The surface that this nanobody covers on the RNA-binding protein KhpA runs from helical segments through a short loop onto a strand, mixing charged side chains with small and nonpolar ones.

Target sequence: MGELVEIIAKALVDNPDEVEVNEIEGTQSVIIELKVAEEDMGKIIGKQGRIAKAIRTVVKAAAIKENKRVVVEIIQ

Starting nanobody: QVQLVESGGGSVQAGGSLRLSCAASGYTSSIKQMGWFRQAPGKEREGVAALRTSGDETYYADSVKGRFTVSLDNAKNTVYLQMNSLKPEDTALYYCAATNLYGNVRLNPKRFDYWGQGTQVTVSA

Predicted complex (target, then binder):
Amino acid sequence: MGELVEIIAKALVDNPDEVEVNEIEGTQSVIIELKVAEEDMGKIIGKQGRIAKAIRTVVKAAAIKENKRVVVEIIQ
Amino acid sequence: QVQLVESGGGSVQAGGSLRLSCAASGYTSSIKQMGWFRQAPGKEREGVAALRTSGDETYYADSVKGRFTVSLDNAKNTVYLQMNSLKPEDTALYYCAATNLYGNVRLNPKRFDYWGQGTQVTVSA
């Protein structure tokens, strides 16, 4: 799941070299921390949070295949 | 946790070759990138080469491109640095490093969480 978030984020930002993803895995849950360059935060969030919601939707669908709950946090 | 142990350092004449090894142990399934850094006396630590453990990306410092090759044996959790056409300016203490982070392979030491003790490489003119 971390690799999926990395690929999506790199496709959306102007600074792909600043994309970092930390995947924190528990027994039934996964926390994915996405860090991007500050000037790219708007591209990841999108108008009215539309892009962030789309990212979370895709990642949540992928997490179903692994029988895990997922949280995506966009961090600074 | 992860432990890294380097080996293979030594002394060679310019134009020679050495192969460094770094064996990882502990919770190695979490490692996403491994690589090599070096530090010469009186200089800052600099990146040499790194790779993704998935095998799909490598990155080299400009000063070593075409001479050094980084590779990984996943079955042994061991990263290698093949150093050919060695020059006196390659003389340094070479460190193995690893990180759990996804991202492009780059040689920023702050991205790396685990470090070995280093192995000395000395290249005489």

Numbering is sequential along each chain and follows no antibody scheme. KhpA residues are marked "target"; all others are the binder's. Every structure and every change in binding here is computed, and none has been checked by measurement. Each design is made from and compared with the template, the best design so far.

## Design 1

Problem: R52 in the CDR2 loop forms a salt bridge with target E6, close to the like-charged target K10, while L101 in CDR3 rests against target N22. What does R52N/L101F do?

Solution: Predicted affinity decreases sharply, and no reliable complex emerges. Neutral asparagine cannot keep the salt bridge and phenylalanine may be too bulky, but either edit could be responsible.

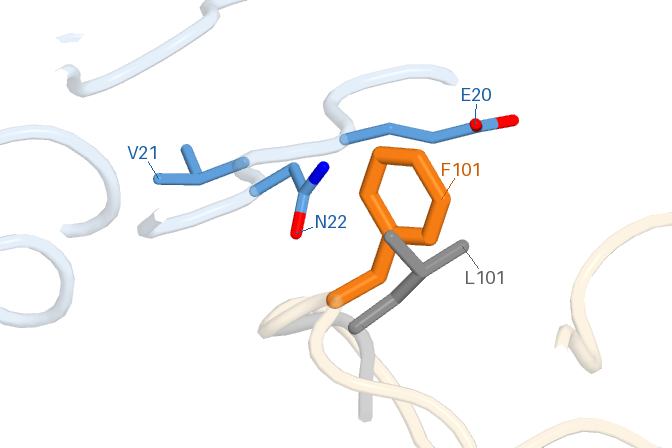
L101F, with the old side chain gray, the new one orange, and target E20, V21 and N22 blue. Throughout, dashed lines are the polar contacts of just the one model drawn; only those that persist from model to model count as bonds in the text.

## Design 2

Problem: L101 touches target N22, and N104 in CDR3 hydrogen-bonds to target K10 and D17. How does L101I/N104T fare?

Solution: This design is expected to be a stronger binder and becomes the template. I101 lies against target E20 as well as N22, while T104 keeps the hydrogen bonds and also nestles against target D17. These beta-branched side chains probably fit more snugly, though their contributions cannot be separated.

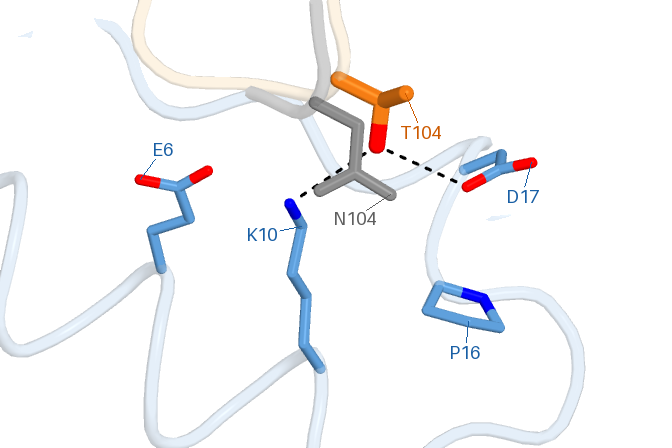
N104T beside target E6, K10, P16 and D17.

## Design 3

Problem: I101 contacts target E20 and N22, and R111 in CDR3 lies along target E20, forming a salt bridge. What follows from I101T/R111L?

Solution: Computed binding goes down steeply, leaving the nanobody's placement uncertain. Leucine cannot pair with the acid, and threonine offers less nonpolar surface, so both edits may loosen the hold on target E20.

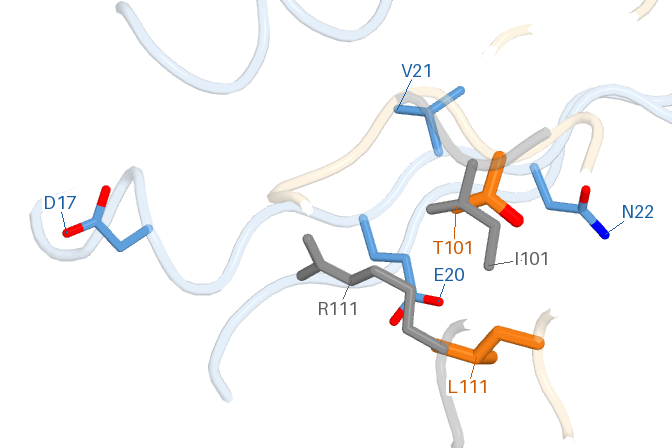
I101T/R111L near target D17, E20, V21 and N22.

## Design 4

Problem: K110 in CDR3 makes no lasting contact with the target. What is the effect of K110E?

Solution: The predicted effect is strongly negative, with no dependable binding position. Direct contacts do not explain this. The new negative charge may be repelled by the acidic target surface, or may disturb CDR3's shape.

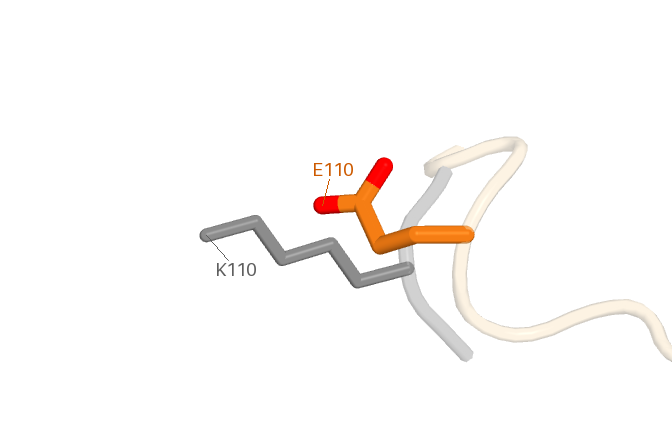
K110E, with no target residue close enough to draw.

## Design 5

Problem: I101 sits against target E20 and N22, and R106 in CDR3 forms a salt bridge with target D17. What happens with I101R/R106Q?

Solution: A weaker binder is expected. R101 gains a salt bridge with target E20 and still touches target N22, while Q106 and R111 hydrogen-bond to the backbone of target D17. These gains apparently do not make up for losing isoleucine's fit, the charge at 106, or both.

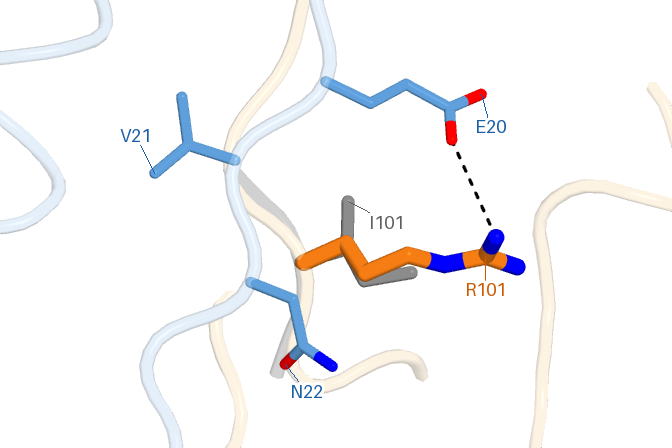
I101R beside target E20, V21 and N22.

## Design 6

Problem: The template's I101 leans on target E20 and N22. What does I101N do alone?

Solution: Predicted affinity decreases greatly, and the complex is poorly defined. Asparagine is similar in size but polar, suggesting that nonpolar packing matters here. Even a charged neighbor such as glutamate offers carbon atoms to rest against.

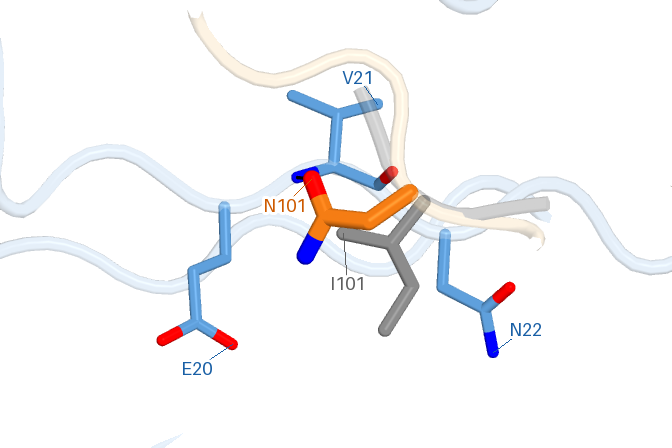
I101N with target E20, V21 and N22.

## Design 7

Problem: R52 pairs with target E6, while T104 hydrogen-bonds to target K10 and D17 and rests against the latter. How does R52H/T104Y compare?

Solution: It is expected to be a much weaker binder, with no convincing placement. Histidine is shorter than arginine and mostly neutral, and tyrosine may crowd the space that threonine fills.

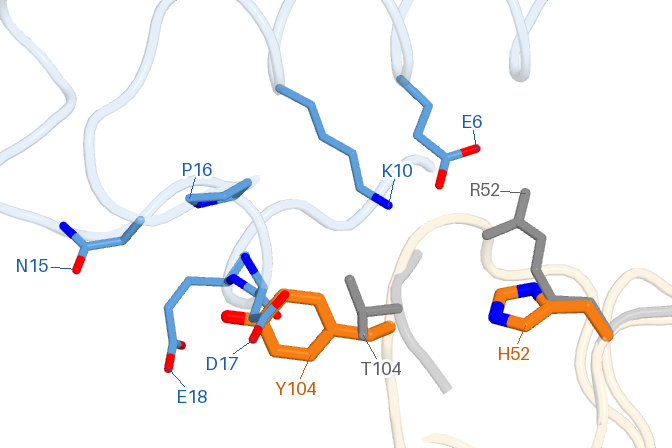
R52H/T104Y overlaid on the template's pose, near target E6, K10 and D17.

## Design 8

Problem: I101 touches target E20 and N22, and R106 pairs with target D17. What comes of I101L/R106K?

Solution: Computed binding is about unchanged, so the template stays. L101 contacts only target N22. K106 rests against target D17, hydrogen-bonds to its backbone and forms a salt bridge with target E18. Conserving nonpolar character and charge may suffice, or the edits may offset each other.

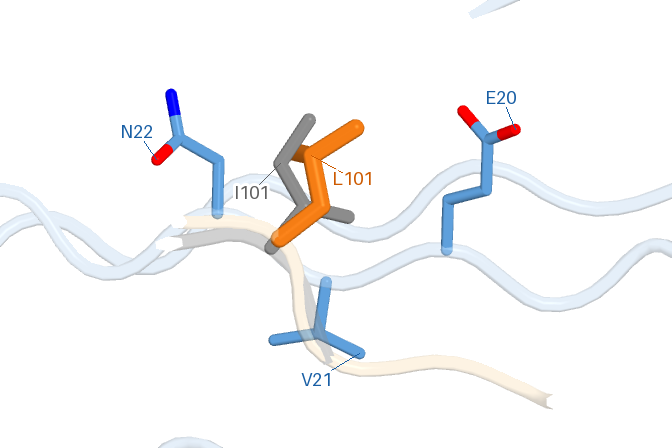
I101L next to target E20, V21 and N22.

## Design 9

Problem: Y102 in CDR3 covers target G2, E3, E6 and V21, and its backbone hydrogen-bonds to that of target V21. T104 engages target K10 and D17. What does Y102N/T104W change?

Solution: The predicted effect is negative and large, and no trustworthy complex results. Asparagine probably cannot replace the ring's broad contact, and tryptophan may not fit at 104.

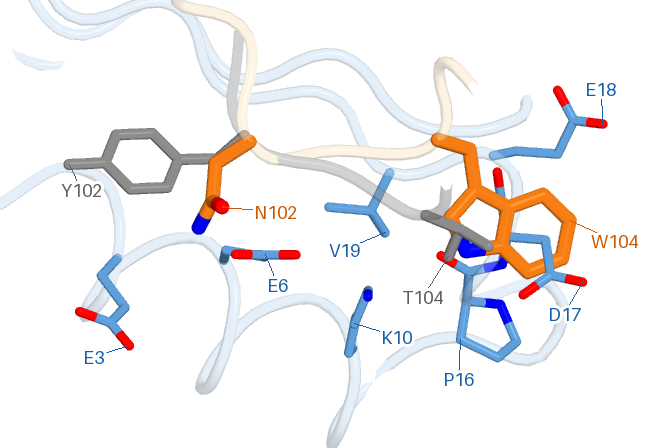
Y102N/T104W overlaid on the template's pose, near target E3, E6, K10 and D17.

## Design 10

Problem: G103 in CDR3 hydrogen-bonds through its backbone to target E6. How does G103A fare?

Solution: Computed binding goes up, making this the template. A103 only grazes target E6, K10, V19 and E20, without the earlier hydrogen bond. T104 loses its hydrogen bond to target D17, while R111 gains one to that residue's backbone. The contacts give no clear explanation; alanine may stiffen the loop in a useful shape.

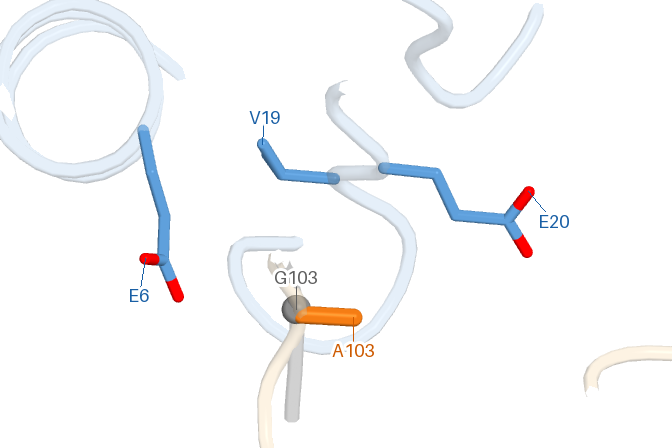
G103A beside target E6, V19 and E20.

## Design 11

Problem: R106 pairs with target D17, and R111 holds target E20 and the backbone of target D17. What results from R106Y/R111F?

Solution: Predicted affinity decreases markedly, with no settled binding position. Aromatic rings keep bulk but cannot form salt bridges, which suggests that this acidic stretch favors positive charge.

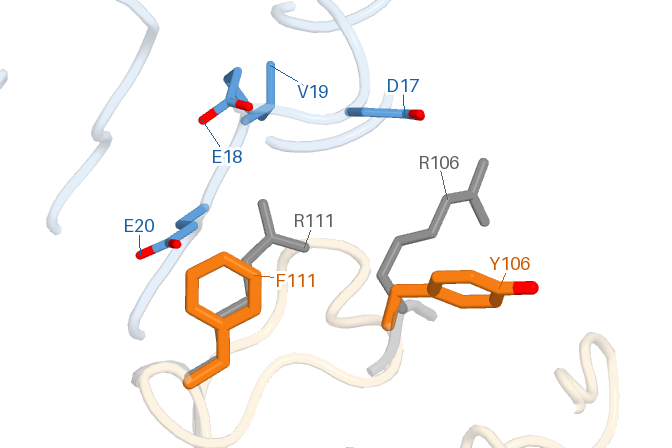
R106Y/R111F overlaid on the template's pose, near target D17, E18 and E20.

## Design 12

Problem: R52, R106 and R111 pair with target E6, D17 and E20 respectively, and T104 contacts target K10 and D17. What about R52N/T104F/R106G/R111N?

Solution: A far weaker binder is expected, and its contacts cannot be assigned. Stripping away the salt bridges is a likely cause, although the ring at 104 may contribute.

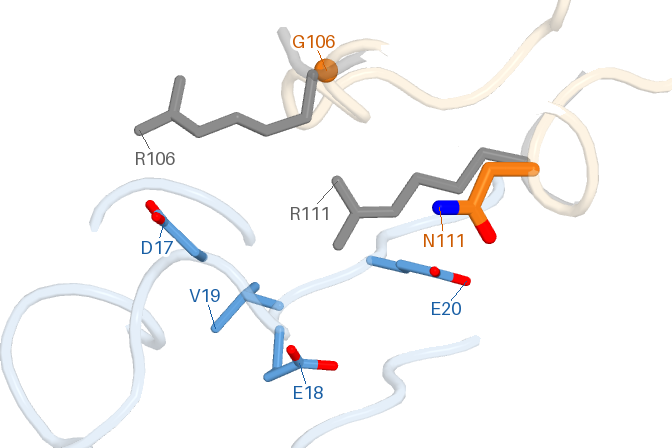
R106G/R111N overlaid on the template's pose, near target D17, E18 and E20.

## Design 13

Problem: The same arginines pair with target E6, D17 and E20, while Y102 spans target G2, E3, E6 and V21. What does R52K/Y102N/R106Y/R111Q do?

Solution: Computed binding goes down heavily, and the nanobody finds no clear position. Lysine keeps the charge at 52, but the ring at 102 and the charges at 106 and 111 disappear. Any of these edits could contribute.

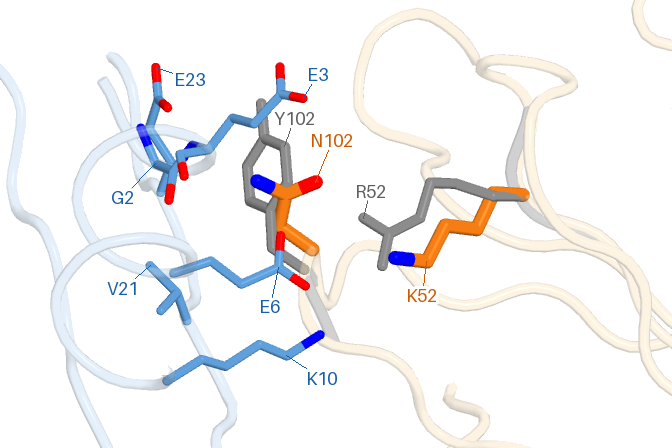
R52K/Y102N overlaid on the template's pose, near target G2, E3, E6 and V21.

## Design 14

Problem: K32 in CDR1 and T99 in CDR3 have no persistent target contact. In CDR3, N100 brushes target V21 and N22, and A103 grazes target E6, K10, V19 and E20. How does K32R/T99L/N100V/A103G compare?

Solution: The predicted effect is strongly negative. R32 forms a salt bridge with target E23, L99 makes no lasting contact, and V100 brushes target N22. G103 regains its hydrogen bond to target E6, and T104 and R106 add contacts with target D17. However, R111 loses its packing against target E20 and its bond to the backbone of target D17. An altered or looser CDR3 may outweigh the gains.

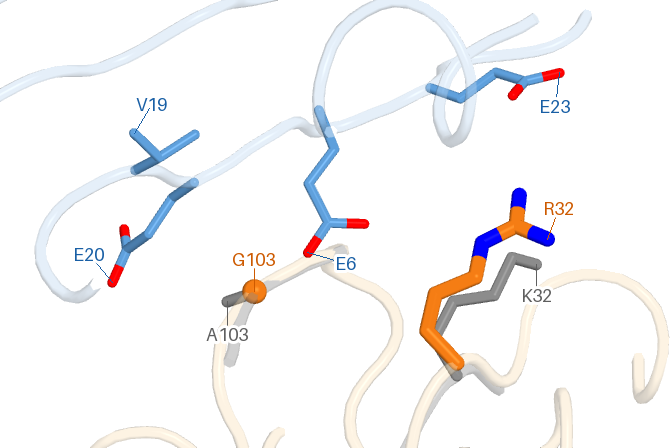
K32R/A103G with target E6, V19, E20 and E23.

## Design 15

Problem: K32 and CDR3's N108 lack persistent target contacts, N100 brushes target V21 and N22, and D56 in CDR2 sits near the like-charged target E3. What follows from K32R/D56G/N100V/N108R?

Solution: Predicted affinity increases, and this design becomes the template. R108 forms a salt bridge with target E18, and G56 removes the negative charge near target E3. R32 just reaches target E23, and V100 keeps the light contacts of N100. Better charge matching is a plausible reason, though no edit is isolated. Because K32R/N100V also appears in design 14, that loss more likely involves T99L or A103G.

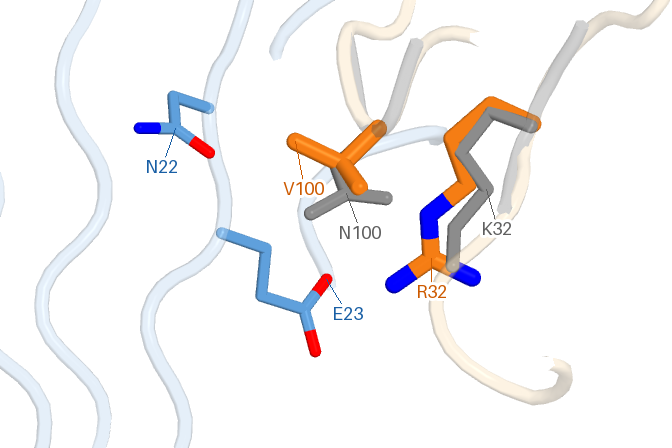
K32R/N100V beside target N22 and E23.

## Design 16

Problem: R52 pairs with target E6, and T104 hydrogen-bonds to target K10 while touching target D17. What happens with R52K/T104L?

Solution: Computed binding goes down sharply, without a reliable complex. Lysine may not reproduce arginine's reach, and leucine lacks threonine's hydroxyl; either could matter.

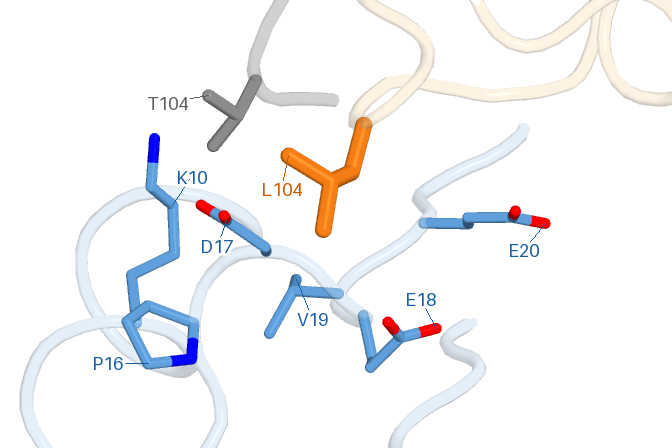
T104L overlaid on the template's pose, near target K10, P16 and D17.

## What the target favors

The best is design 15, which carries K32R/D56G/N100V/L101I/G103A/N104T/N108R. It is expected to be a much stronger binder than the starting nanobody, and its interface is modelled with confidence.

Final sequence: QVQLVESGGGSVQAGGSLRLSCAASGYTSSIRQMGWFRQAPGKEREGVAALRTSGGETYYADSVKGRFTVSLDNAKNTVYLQMNSLKPEDTALYYCAATVIYATVRLRPKRFDYWGQGTQVTVSA

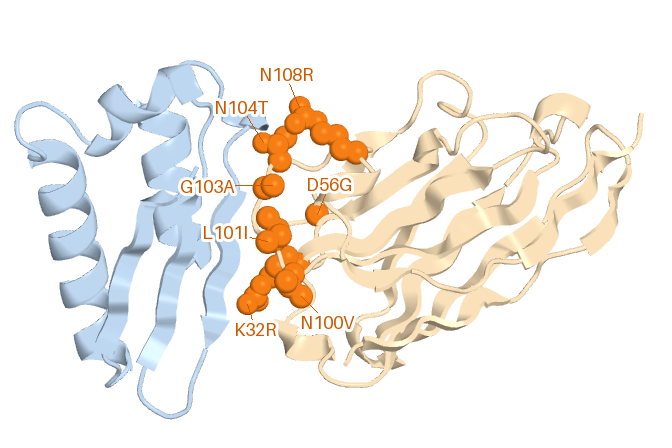
The final complex, with the target pale blue, the binder pale orange and side chains that differ from the start as orange spheres.

The predictions favor positive side chains facing the target's acids: R52 at target E6, R106 at target D17, R108 at target E18 and R111 at target E20. Lysine appears tolerable at 106.

Within CDR3, they favor an aliphatic residue at 101, with isoleucine meeting target E20 and N22, and the ring of Y102 across target G2, E3, E6 and V21, its backbone bonded to the target strand. Alanine is preferred to glycine at 103, and a small hydrogen-bonding residue at 104 suits target K10 and D17.

They disfavor asparagine at 101 and an acid at 110, each shown by a lone edit. Combined edits suggest also avoiding bulky residues at 104, an acid at 56, loss of the ring at 102 and neutral replacements for the salt-bridging arginines.